Fitting a minibinder to a DUF4442 domain-containing protein

The chosen site on this DUF4442 domain-containing protein from Burkholderiales poses a mixed chemical problem. A nonpolar loop, whose backbone can also form hydrogen bonds, lies beside the N-terminus and a helix bearing both acidic and basic side chains. A 94-residue minibinder meets this surface mainly through its β-strands. Nothing here is measured: every structure and outcome is a computed prediction.

Target sequence: MIYEQIKKQAIETVPFAKFTGVVATEAGRGTGQARLAQRTEVSNHVGTVHAAALFALGEAASGIAMAGALAPMILAVRPVAADGRIQYLKPAKGTITASAQVKGEPDALVDELKQQGKTRFDVQVQLVDESKVVVAEMTVEWHARLKS

Starting binder, the first parent sequence: GVRIKSLFLIKHGNEIYVWIFAESGRAVFAIVDENGDIEFLIPLSDDVVADDERRRLVKRIVRRARAIARAGSAPGVTVEREDDVVRLTGLTVD

1. F29M replaces a ring in binder strand 3 that rests on M73 and A76 of the target loop. Predicted affinity falls. Methionine reaches the same residues, so a flat, rigid ring may simply fill this space better than a flexible chain.

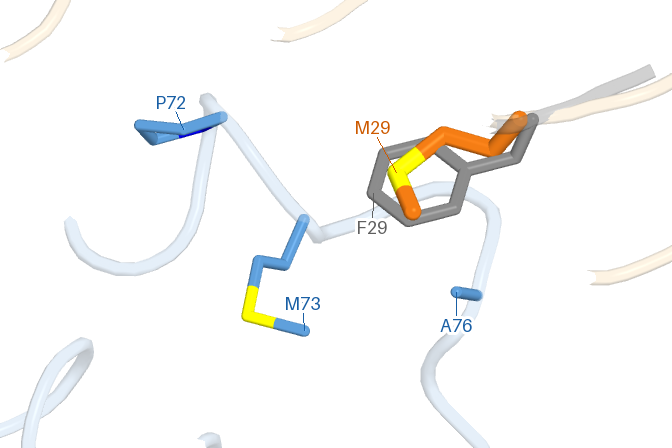
F29M near target P72, M73 and A76, with the old side chain gray, the new one orange and target residues blue. Dashes in these pictures mark polar contacts in a single prediction; the text counts only contacts that most of the models share.

2. F29R puts arginine in place of that same ring, opposite target M73 and A76. The mutant is a far poorer predicted binder, with no reliable bound arrangement. Burying a charge against nonpolar residues is probably too costly.

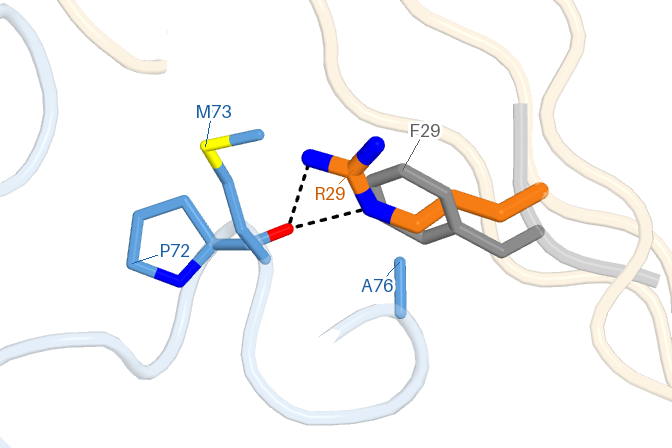
F29R beside target P72, M73 and A76.

3. H12Q alters a strand 1 histidine that lies against D107 and V110 of the target helix and hydrogen-bonds to D111. It scores below the parent sequence. Glutamine touches only target P72, and binder E39 loses its salt bridge to target K114, suggesting that histidine helps seat the binder along the helix.

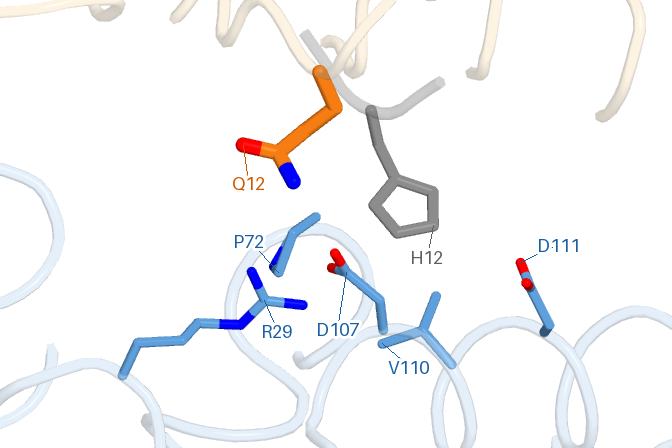
H12Q with target P72, D107, V110 and D111.

4. F8Y, I10L, W19V and I31Q come together. F8 contacts target M1 and I2, I10 contacts I2 and P72, and I31 contacts K114; W19 covers I2, Q5, I74 and L75 and hydrogen-bonds to the P72 backbone. Predicted affinity drops steeply, and the complex cannot be modelled confidently. Losing the large tryptophan is a plausible cause, though no change is isolated.

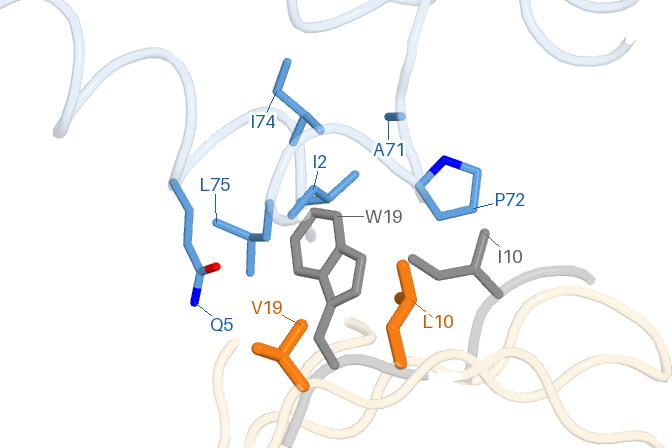
W19V and I10L near target I2, Q5, P72, I74 and L75.

5. E15R reverses the charge of a strand 2 residue paired with target K114. The result is a poorer predicted binder. Arginine finds a salt bridge with target D111 but sits near the positive K114, and the binder shifts, pulling F8 off target M1 and I2. Repulsion and displacement likely outweigh the new pairing.

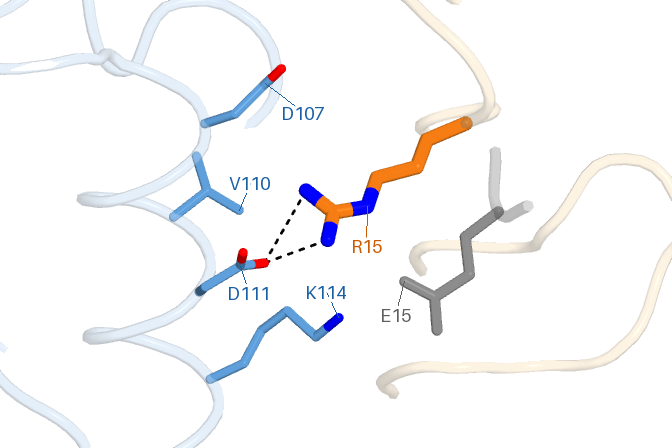
E15R among target D107, V110, D111 and K114.

6. F8I, H12Y, F29L and R87E span the interface: F8 touches target M1 and I2, H12 the helix, F29 the loop, and R87 target M1. This mutant scores far below the parent sequence and has no dependable docking position. Altering three interface rings at once may be too disruptive, but their effects cannot be separated.

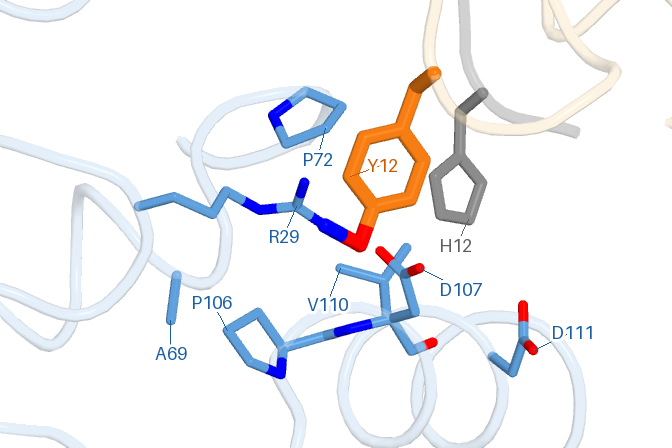
H12Y near target P72, D107, V110 and D111.

7. F29V shrinks the ring over target M73 and A76, while E39K reverses a strand 4 charge paired with target K114. Predicted affinity declines. Valine reaches A76 but not M73, and lysine has no lasting partner. Both lost contacts could contribute.

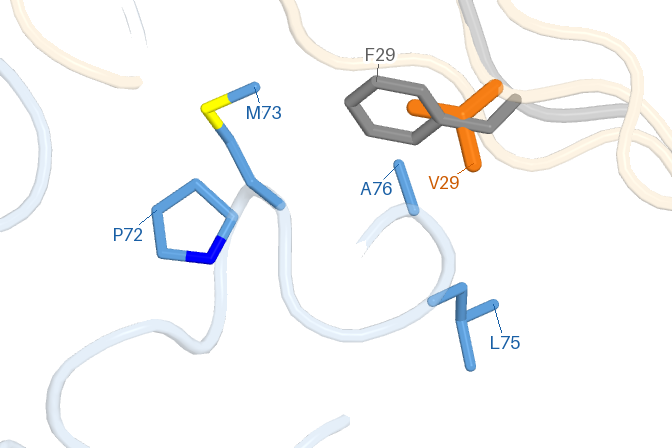
F29V beside target M73, L75 and A76.

8. G13R adds a side chain to a binder loop where glycine makes no persistent target contact. Predicted affinity rises, and the mutant becomes the parent sequence. Arginine forms a salt bridge with target D111, apparently adding a charge pair without sacrificing an existing contact.

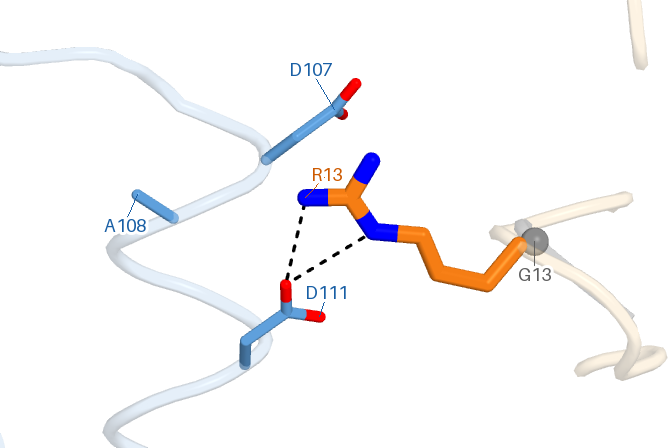
G13R facing target D107, A108 and D111.

9. R13N exchanges that arginine, paired with target D111, for a shorter neutral amide. It scores below the parent sequence, so R13 stays. Asparagine still hydrogen-bonds to D111, which implies that charge or reach matters beyond a hydrogen bond alone.

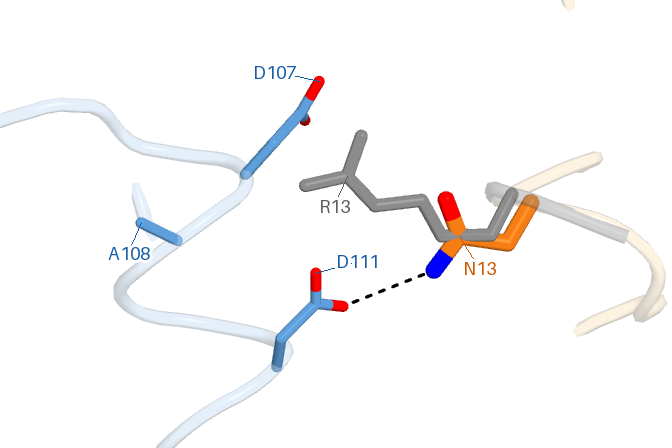
R13N facing target D107, A108 and D111.

10. E80R and E82D lie in strand 5, where E80 grazes target M1 and E82 hydrogen-bonds to its backbone. The pair gives a poorer predicted binder. Both new residues only brush M1. Aspartate may be too short to keep the hydrogen bond, although the charge reversal at 80 could also matter.

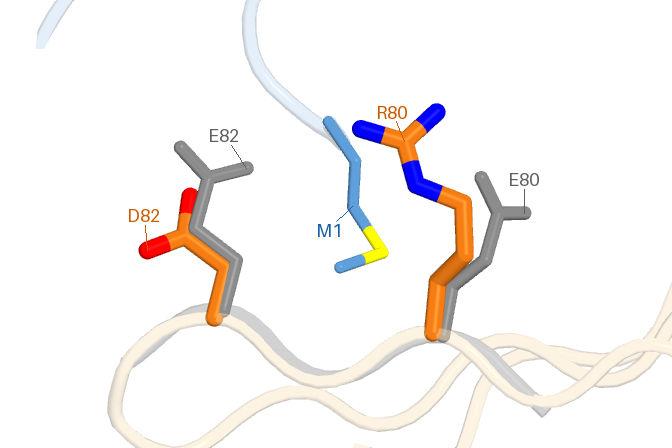
E82D and E80R around target M1.

11. Y17N, E39G, E80S and E82Y replace a strand 2 tyrosine lying on target P72, M73 and V110, the glutamate paired with K114, and both glutamates near M1. Predicted affinity falls sharply, leaving no trustworthy model of the complex. Asparagine probably cannot span loop and helix as tyrosine does, but the lost acids may share responsibility.

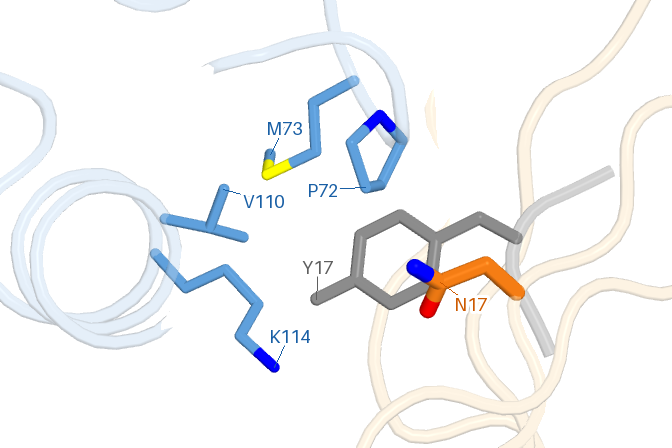
Y17N near target P72, M73, V110 and K114.

12. Y17M, L44Q, E80M and R81K alter that same tyrosine, a loop leucine against target L75, and two residues that skim M1. The mutant scores far below the parent sequence, and its placement is uncertain. Removing a ring and making a nonpolar contact polar could each weaken packing on the target loop.

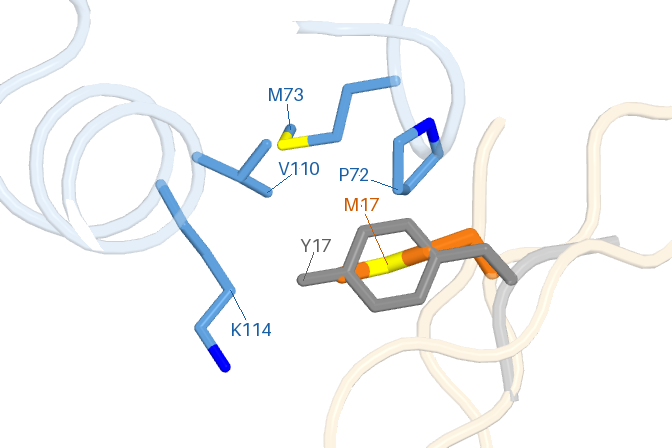
Y17M near target P72, M73, V110 and K114.

13. I31R and E39H replace two partners of target K114, one packing against it and one pairing with its charge. Predicted affinity falls. Neither new residue holds a target contact, and binder H12 loses its hydrogen bond to D111. The lysine seems to suit nonpolar and acidic neighbours.

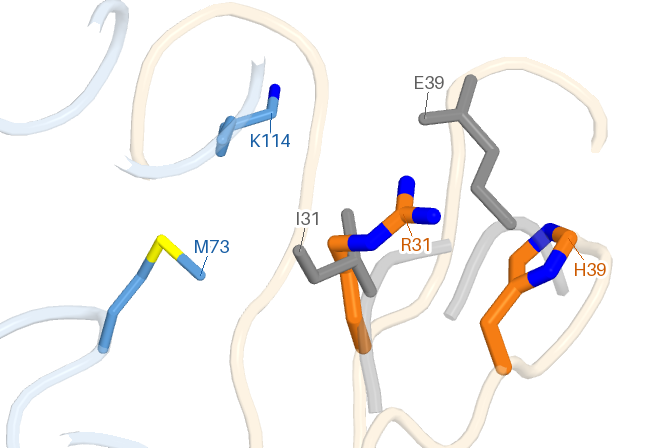
I31R and E39H beside target M73 and K114.

14. F8L removes a ring next to the target's N-terminus, and E15K replaces an acid paired with target K114. Together they make a much poorer predicted binder, with no convincing bound position. Repulsion between the lysines would echo E15R, though F8L may add to the loss.

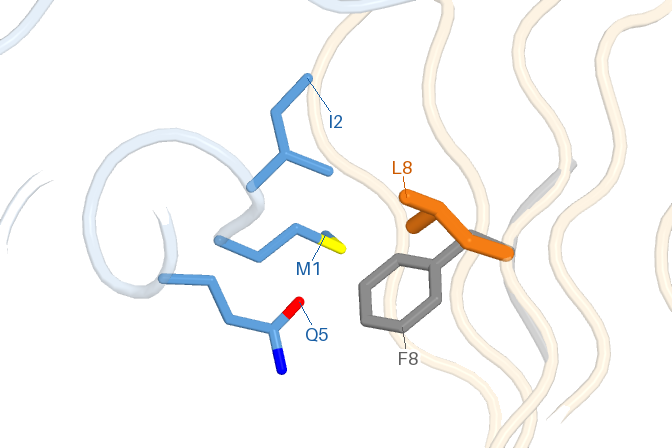
F8L, laid onto the parent sequence's pose, near target M1, I2 and Q5.

15. I10V trims a side chain resting on target P72, and E15Q neutralizes the partner of K114. Predicted affinity falls steeply. Valine contacts target I2 instead, and glutamine retains a hydrogen bond to K114. Losing the charge pair may matter, but these modest contact differences do not explain so large a drop.

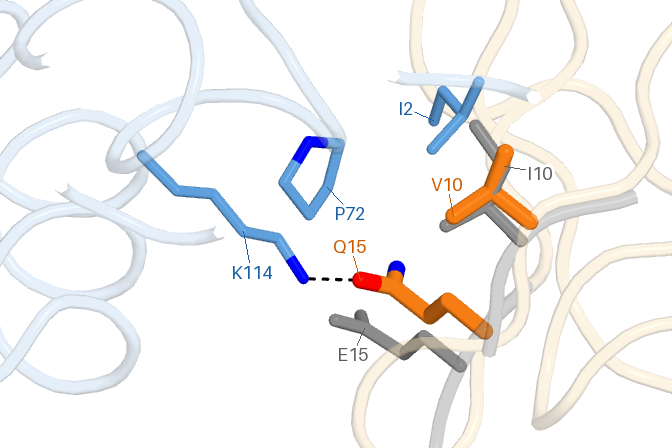
I10V and E15Q with target I2, P72 and K114.

16. I16L alters a strand 2 residue with no steady target contact, and R87E reverses a strand 6 charge lying against target M1. The mutant is a better predicted binder and becomes the parent sequence. L16 still has no partner and E87 still packs on M1, so the contacts leave the gain unexplained. R87E, also present in mutant 6, is evidently tolerated in this setting.

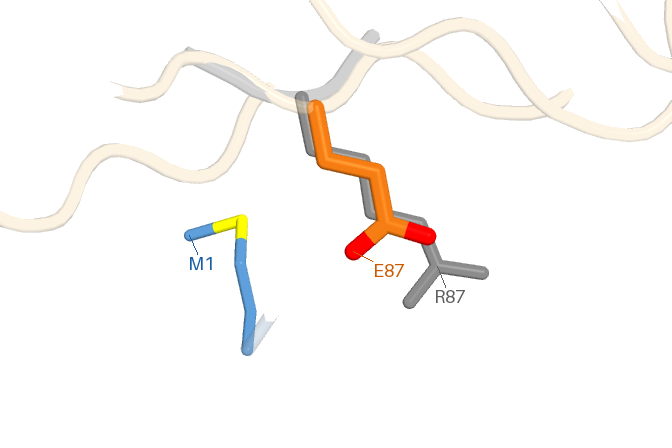
R87E next to target M1.

17. E15D, W19Y, D47N and R54Q are combined. E15 pairs with target K114, W19 contacts I2, I74, L75 and the P72 backbone, and D47 and R54 have no stable target contacts. This mutant scores above the parent sequence, and all four changes are kept. D15 preserves the salt bridge. Y19 packs on target P72, M73 and L75 and lies in hydrogen-bonding contact with the backbone from A71 to L75. Binder F40 gains K114, and I42 and L44 gain A76, while F8 and V85 lose I2. A closer fit to the loop is a likely reason, though no single change can be credited.

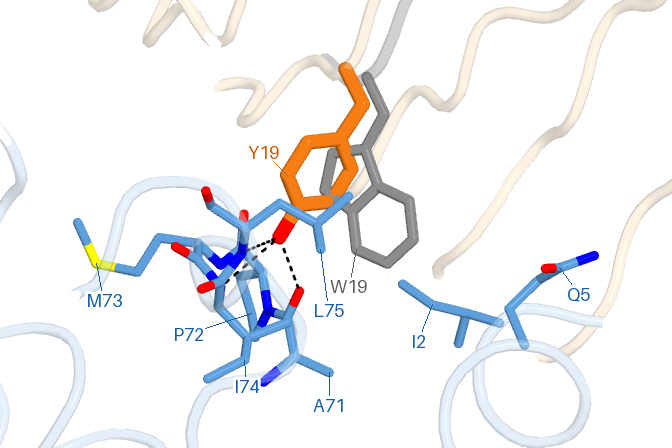
W19Y with target I2, Q5 and the loop from A71 to L75.

Mutant 17 is the best design overall. Carrying G13R, E15D, I16L, W19Y, D47N, R54Q and R87E, it is a far better predicted binder than the starting design, with a confidently modelled interface.

Final binder: GVRIKSLFLIKHRNDLYVYIFAESGRAVFAIVDENGDIEFLIPLSDNVVADDEQRRLVKRIVRRARAIARAGSAPGVTVEREDDVVELTGLTVD

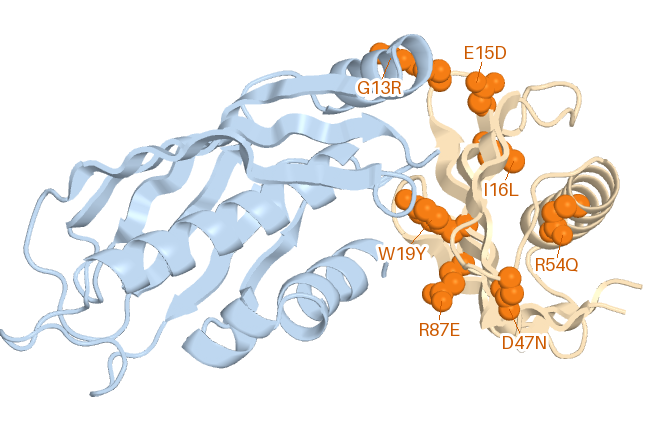
The final complex, with the target pale blue, the binder pale orange and side chains that differ from the start as orange spheres.

Against the target loop from A71 to A76, the predictions favor aromatic and nonpolar side chains. Binder position 29 prefers phenylalanine to methionine and especially to arginine. The best design also has tyrosine at 17, bridging loop and helix, and at 19, combining packing with backbone hydrogen bonding; I10, F21, I42 and L44 complete the cover.

Along the target helix, the predictions favor matched charges: arginine at binder position 13 for D111, and acids at 15 and 39 for K114, supported by histidine at 12 and isoleucine at 31. Target M1 is held by binder F8, V85, E87 and the hydrogen bond from E82. Substitutions to avoid are those that bury charge against the loop, put positive residues near K114 or strip out the interface rings, although much of the evidence on individual positions comes from changes made together.